# Nanobody variants against an FeS cluster biogenesis domain-containing protein

A helix-borne glutamate stands out at this site on the target, an FeS cluster biogenesis domain-containing protein, where it borders a patch of leucines and phenylalanines.

Target: MSADTTTEQITSDGIVLTDAAALKVKALLAAEGREDLTLRVAVQPGGCSGLRYQLFFDDRSLDGDVTKDFNGVGVVTDRMSSPYLGGATIDFVDTIEKQGFTIDNPNAGSSCACGDSFS

Starting nanobody: QLQLVESGGGLVQAGGSMRLSCAASGTVYIYAAGWHRQAPGKQRELVARILFGRTDYDDSVKGRFTISRDNTKNTVYLQMNSLKVEDTAVYYCAAAINVLLDDEEDLPYWGQGTQVTVSS

A model of the two together, with the target as the first chain:
């Protein structure tokens, strides 16, 4: 068995969207009338640790995309990015001082202080 | 990929109104947008911002300016009422698509600016 199916919220494509993040995405897209959008996650070279995340709403469908649904919210990653995102959790922070989405990736050996880069 | 084009600027008398528009090209959703202005001899300053449905305004424009978004056209507006001579500036539209908290590029996309001149 190459993967442990009994731990954490890890699935076959490895990405998890928290209930808080899914609820926020649903609310945003419904308010904008853009329920056609998906949440795209990508990993690219760059940042202080050599790899960086990109997280944005996208209406494209690309060859090799891996898609997973979280309570009606589509999360999409491209084929090249998917292996880096196993077990990653996307959450949403909404405080008086800041708001935005975060990614916690247990596969990262280290991360940049800014939180959008890893190695 | 994302290009922003401002329009709607020009000459207006004090007390008047004007609406600026910022049209965005591209297929991606803009979750954050803002208007900044730069008066002669001053630094560029934030005027209004919309972020995940929240609006924020500089104190000097509260109650007079309104930022809004057209859900169907990927367009952001700034409605400016009760204009004053001190509102004279070049107004820039700025936007972001990466929704990560503490991203290095807060508002990486900018338009070229539109001049607003308020005469007394």
């Amino acid at each position: 068995m190459s993967a442990d199916t009994t731990t954490e919220q890890i699935t076959s494509d490895g990405i998890v969207l928290t209930d808080a993040a899914a609820l926020k995405v649903k609310a945003l897209l419904a308010a904008e009338g853009r329920e056609d959008l998906t949440l795209r996650v990508a990993v690219q070279p760059g940042g202080c640790s050599g790899l960086r995340y990109q997280l944005f709403f996208d209406d494209r469908s690309l060859d090799g995309d891996v898609t997973k649904d979280f309570n009606g919210v589509g999360v999409v990653t491209d084929r090249m990015s998917s292996p880096y995102l196993g077990g990653a959790t996307i959450d949403f922070v909404d405080t008086i001082e800041k708001q935005g989405f975060t990614i916690d990736n247990p596969n990262a050996g280290s991360s940049c202080a800014c939180g959008d880069s890893f190695s | 990929q994302l290009q922003l084009v401002e329009s709607g600027g020009g000459l207006v008398q004090a007390g008047g109104s004007m609406r600026l528009s910022c049209a965005a090209s591209g297929t991606v959703y803009i979750y954050a947008a803002g208007w900044h202005r730069q008066a002669p001899g001053k630094q560029r300053e934030l005027v209004a911002r919309i972020l995940f449905g929240r609006t924020d305004y500089d104190d000097s424009v509260k109650g007079r300016f309104t930022i809004s978004r057209d859900n169907t056209k990927n367009t952001v507006y700034l409605q400016m009422n009760s204009l004053k001579v001190e509102d004279t500036a070049v107004y820039y539209c700025a936007a972001a698509i990466n929704v990560l908290l503490d991203d290095e590029e807060d508002l990486p996309y900018w338009g070229q600016g539109t001049q607003v001149t308020v005469s007394s």

All structures and binding outcomes here are computer predictions, not measurements. Numbering runs sequentially along each chain, without an antibody scheme. Each trial makes swaps in the best binder so far, called the parent.

## The strand face and its rim

Trial 1 pairs Arg54Phe in CDR2 with Val99Trp in CDR3 and is predicted to be strongly deleterious. In the parent, Arg54 forms a salt bridge with target Asp94, while Val99 rests against target Leu55, Phe57 and Phe101. The variant cannot be placed reliably. Lost charge pairing, crowding by tryptophan or both could be responsible.

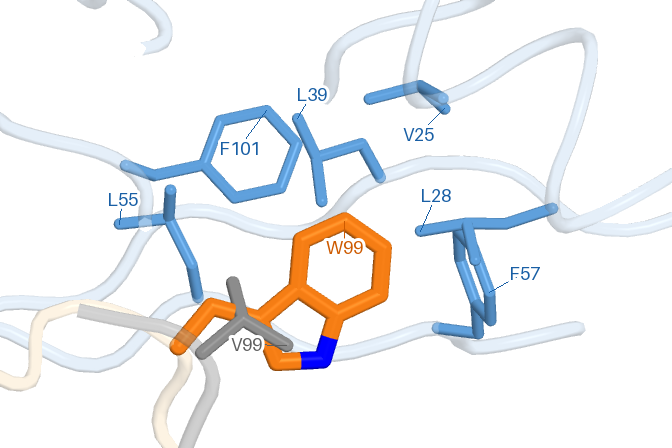
Val99Trp, with the old side chain gray, the new one orange and target residues including Leu55, Phe57 and Phe101 blue. Here and below, any dashes link polar atoms that lie close in one sampled model; a bond that most other predictions lack is treated as absent in the text.

In trial 2, Tyr29Trp, Phe52Trp and Leu100Asn, one in each CDR, are together predicted to be strongly deleterious. The original side chains all meet hydrophobic target residues, including Leu37, Leu28 and Ile103 respectively. No dependable complex emerges, so the added bulk cannot be separated from the added polarity as a cause.

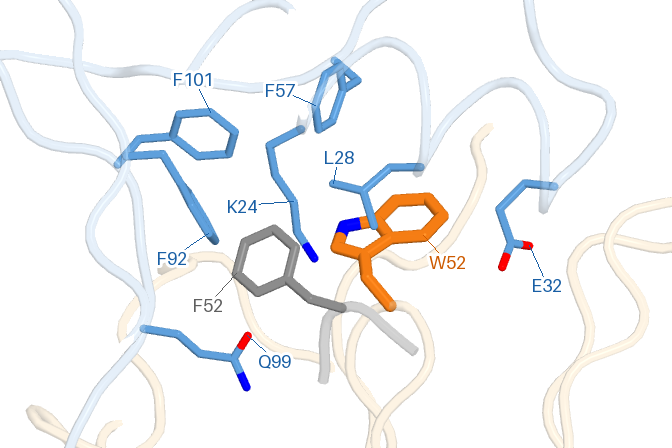
Phe52Trp, overlaid on the parent's pose, near target Lys24, Leu28 and Phe101.

Trial 3, Val28Tyr in CDR1, is predicted to be neutral. Both side chains lie against target Phe56, and the larger ring finds no new partner.

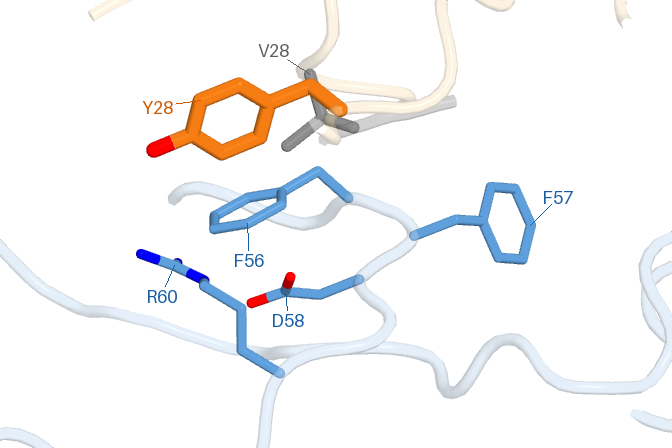
Val28Tyr beside target Phe56 and Asp58.

Thr27Leu, Leu51His and Val99Ile make up trial 4, for which the prediction is neutral. Binder Leu27 makes fuller contact with target Asp59, but His51 only grazes target Gln99, where leucine had packed, and binder Tyr29 leaves target Leu37. Binder Ile99 keeps valine's hydrophobic partners. Small gains and losses may cancel.

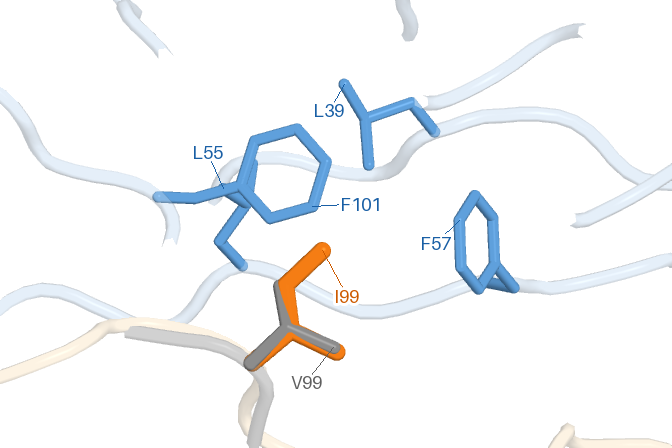
Val99Ile among target Leu39, Leu55, Phe57 and Phe101.

Trial 5 makes the CDR1 swap Tyr29Leu, also predicted to be neutral. Leucine still meets target Glu32 and Phe57, although the Leu37 contact and a backbone hydrogen bond with Phe57 disappear. An aromatic ring seems dispensable here.

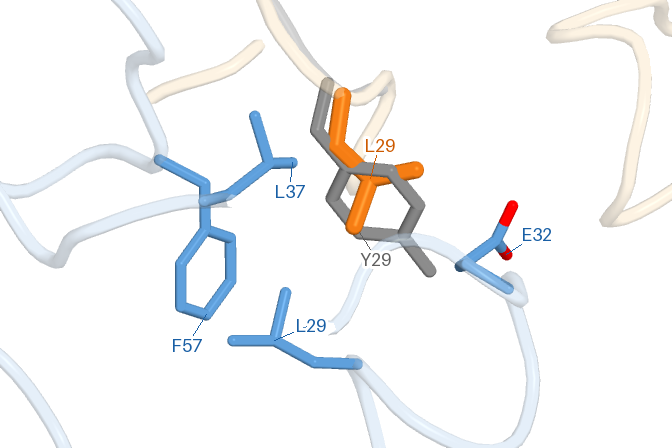
Tyr29Leu near target Glu32, Leu37 and Phe57.

For trial 6, Thr27Ser with Val99Ile, the predicted effect is neutral. Binder Ser27 hydrogen-bonds to target Asp59, which threonine only brushed. Binder Ile99 retains the backbone bond with target Leu55 but not that with Phe101. The starting design remains the parent.

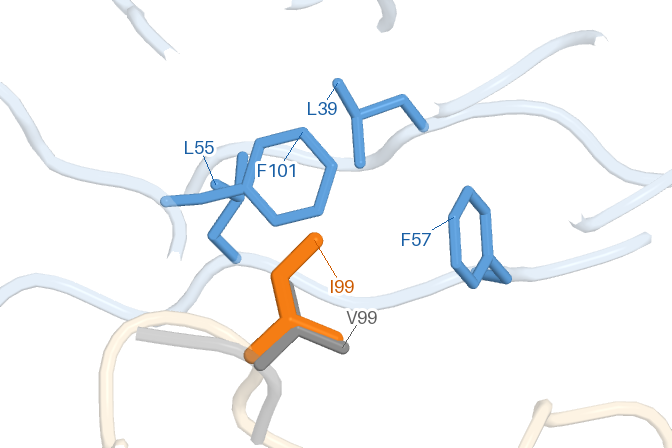
Val99Ile facing target Leu55, Phe57 and Phe101.

## CDR3 along the target strands

Trial 7 combines Asn98Gly and Leu100Asp and is predicted to be strongly deleterious. The parent's Asn98 hydrogen-bonds to the backbone of target Leu55, and its Leu100 lies across target Tyr53, Leu55, Thr102 and Ile103. Glycine removes a bonding side chain, and aspartate brings charge to a largely nonpolar surface. Either could explain why the variant has no trustworthy placement.

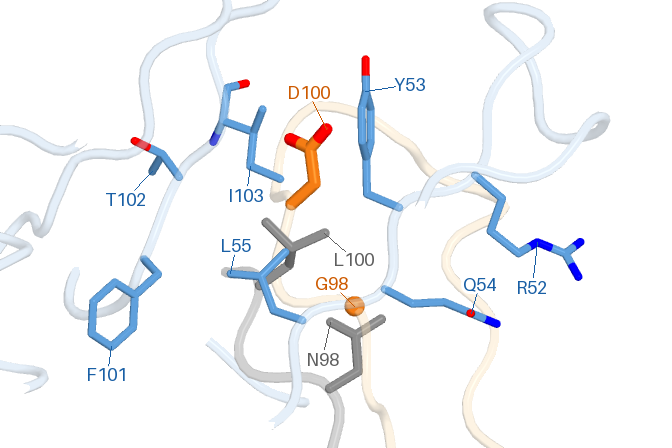
Leu100Asp and Asn98Gly near target Tyr53, Gln54, Leu55 and Ile103.

Val28Ile and Leu100Tyr, in trial 8, are predicted to be deleterious. The binding mode is too uncertain to assign new contacts. Since binder position 28 already tolerates tyrosine beside target Phe56, a poor fit of the ring at position 100 is the likelier cause, though that swap is not isolated.

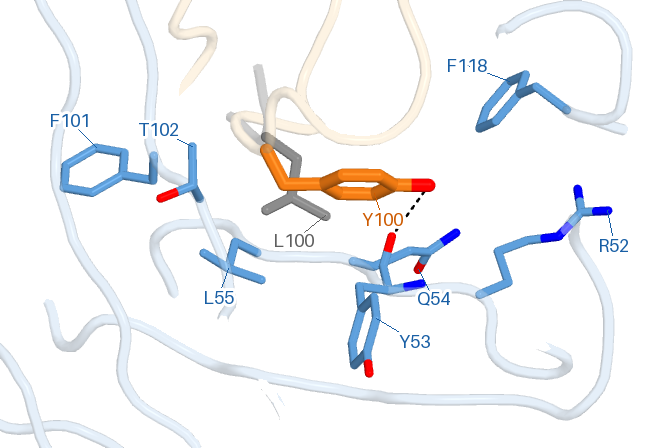
Leu100Tyr near target Tyr53, Leu55 and Thr102.

Trial 9 brings together Val28Ser, Gly53Ser and Val99Ile, a set predicted to be beneficial. Binder position 28 trades contact with target Phe56 for hydrogen bonds to Asp58 and Asp59, natural partners for a hydroxyl. Ser53 in CDR2 newly brushes target Glu32, and binder Ile99 packs much as valine did. The earlier neutral trials containing Val99Ile point toward the serines, but no single swap can be credited. All three enter the parent.

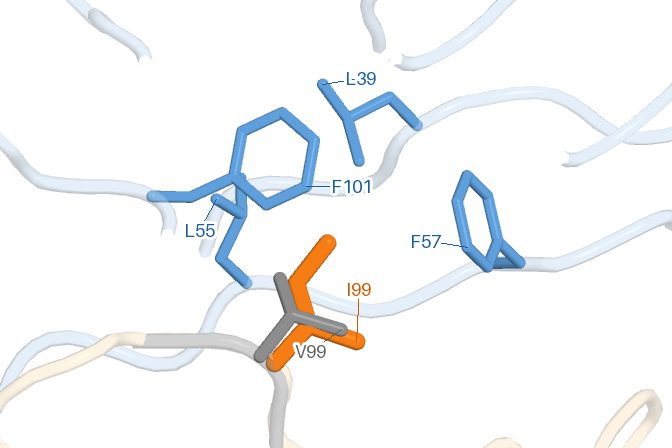
Val99Ile against target Leu39, Leu55, Phe57 and Phe101.

## CDR2 and the target helix

In trial 10, Phe52Ala in CDR2 and Asp102Ser in CDR3 are predicted to be beneficial. Binder Phe52 had been lying against target Leu28 and Phe57, whereas alanine scarcely reaches Leu28. Binder Ser102 drops the aspartate's contact with target Asp116, possibly easing repulsion. Elsewhere, binder Ser28 gains a backbone hydrogen bond to target Arg34, binder Tyr29 reaches target Leu29, and binder Asp103 forms a salt bridge with target Lys98. Both swaps are carried forward, their separate shares unknown.

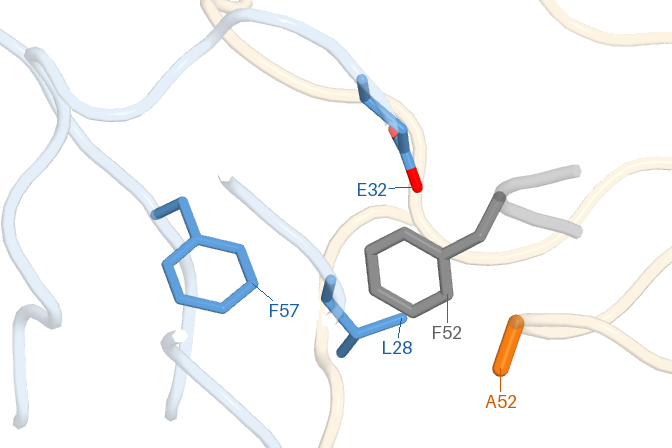
Phe52Ala beside target Leu28, Glu32 and Phe57.

Ala52Trp alone, trial 11, is predicted to be strongly deleterious. Tryptophan touches more of the target than alanine does, covering Leu28, Phe57 and Phe101. However, binder Tyr29 loses its contact with target Leu29 and its hydrogen bond to Glu32, and framework Asn71 loses its bond to target Arg34. The large ring may keep neighboring loops from seating well.

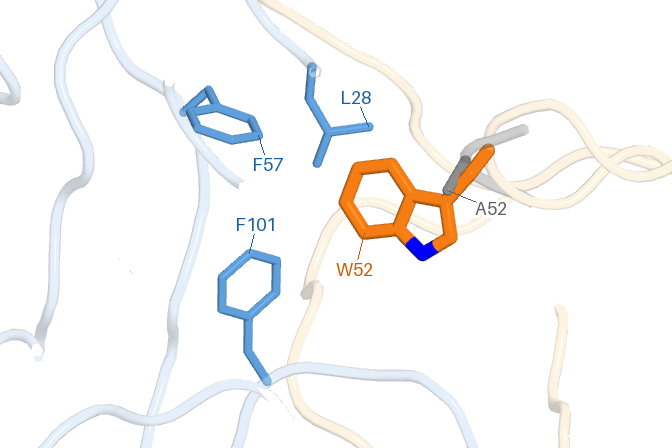
Ala52Trp against target Leu28, Phe57 and Phe101.

## CDR3 and the hydrophobic patch

Trial 12 makes the swap Ile99Gly, and the prediction is strongly deleterious. The parent's isoleucine sits among target Leu55, Phe57 and Phe101, and without it no reliable complex is modelled. Glycine probably leaves this patch uncovered and loosens the backbone that pairs with target Leu55.

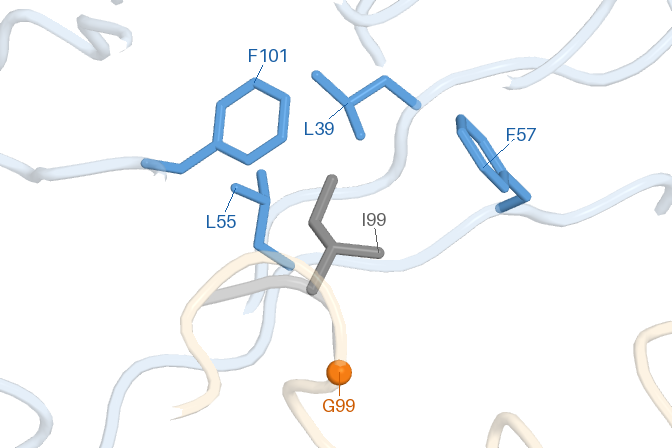
Ile99Gly with target Leu39, Leu55, Phe57 and Phe101.

Trial 13, Leu101Tyr, is predicted to be strongly beneficial. Leucine had touched target Lys98, Gly100 and Thr102 and shared a backbone bond with target Phe101, yet tyrosine has no consistent partner. Binder Tyr31 now meets target Phe101, while the salt bridge to target Lys98 is lost and the hydrogen bonds around target Glu32 rearrange. These mixed changes do not explain so large a gain. Tyr101 joins the parent.

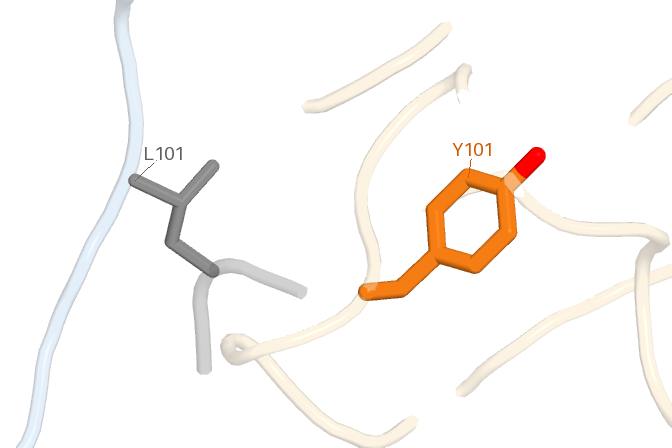
Leu101Tyr, with the old binder overlaid on the new pose and no target residue near enough to draw.

The CDR3 swaps Asn98Gly and Glu105Asp in trial 14 are predicted to be deleterious. Binder Asn98 had hydrogen-bonded to target Gln54 and to the backbone of Tyr53 and Leu55, whereas glycine only skims that strand. Binder Asp105 avoids the glutamate's close approach to target Asp116, which should if anything help, so the missing amide is the more plausible cause.

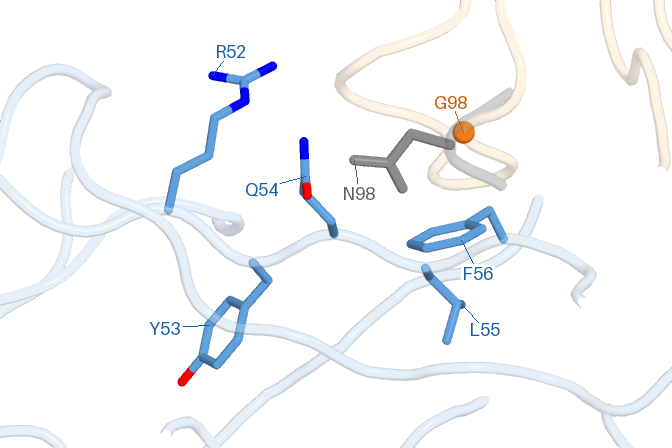
Asn98Gly alongside target Tyr53, Gln54 and Leu55.

Trial 15 combines Ser53Gly, Asn98Gly and Ile99Val and is predicted to be strongly deleterious. Binder position 53 loses its light touch on the target helix, the asparagine's hydrogen bonds vanish again, and valine misses target Leu39, which isoleucine reaches in this parent. The binder also shifts on the target. The larger drop than in trial 14 suggests that the losses compound, although the accompanying swaps differ.

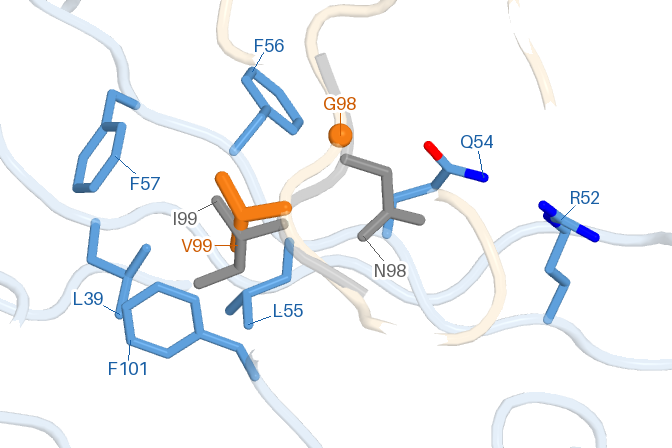
Ile99Val and Asn98Gly near target Leu39, Gln54, Leu55 and Phe57.

## CDR1 at the helix edge

In trial 16, Tyr29His is predicted to be neutral. Histidine keeps tyrosine's contacts with target Glu32, Leu37 and Phe57, and exchanges the one with target Leu29 for a hydrogen bond to Glu32. The trade appears even, and the parent keeps tyrosine.

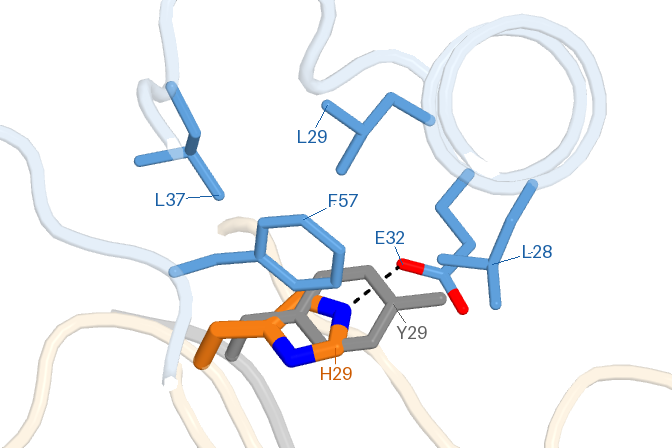
Tyr29His among target Leu29, Glu32, Leu37 and Phe57.

## The whole interface

The best design of the series comes from trial 13 and is predicted to bind far better than the start, with a confidently modelled interface. It carries Val28Ser, Phe52Ala, Gly53Ser, Val99Ile, Leu101Tyr and Asp102Ser.

Final nanobody: QLQLVESGGGLVQAGGSMRLSCAASGTSYIYAAGWHRQAPGKQRELVARILASRTDYDDSVKGRFTISRDNTKNTVYLQMNSLKVEDTAVYYCAAAINILYSDEEDLPYWGQGTQVTVSS

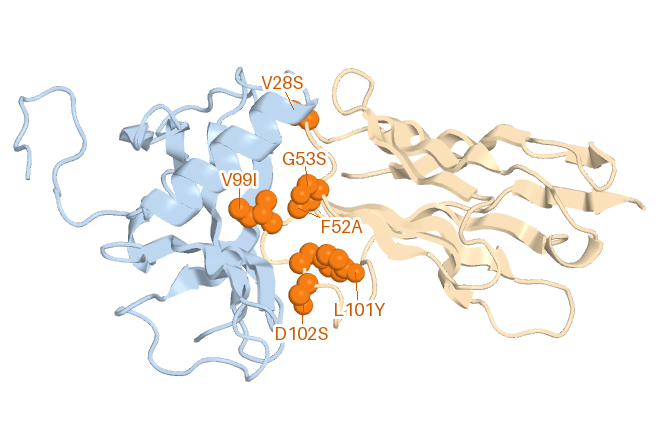
The final complex, with the target pale blue, the binder pale orange and side chains that differ from the start as orange spheres.

The predictions favor an interface carried by binder positions 98 to 100: an asparagine to hydrogen-bond along the target strand, an isoleucine to cover target Leu39, Leu55, Phe57 and Phe101, and a leucine against target Tyr53 and Ile103. They also favor tyrosine over leucine at binder position 101, for reasons that remain unclear.

At the rim, the favored binder has a small hydroxyl side chain at 28 near target Asp59, alanine at 52 beside the helix, and serines at 53 and 102, though each of these arrives with other swaps. Binder position 29 accepts tyrosine, leucine or histidine against target Glu32, whose charge is paired by framework Arg69.

The clearest things to avoid in the binder are glycine at 99 and tryptophan at 52, each predicted to be strongly deleterious alone. Combined swaps also argue against glycine at 98, tryptophan at 99, and polar, charged or bulky aromatic replacements at 100.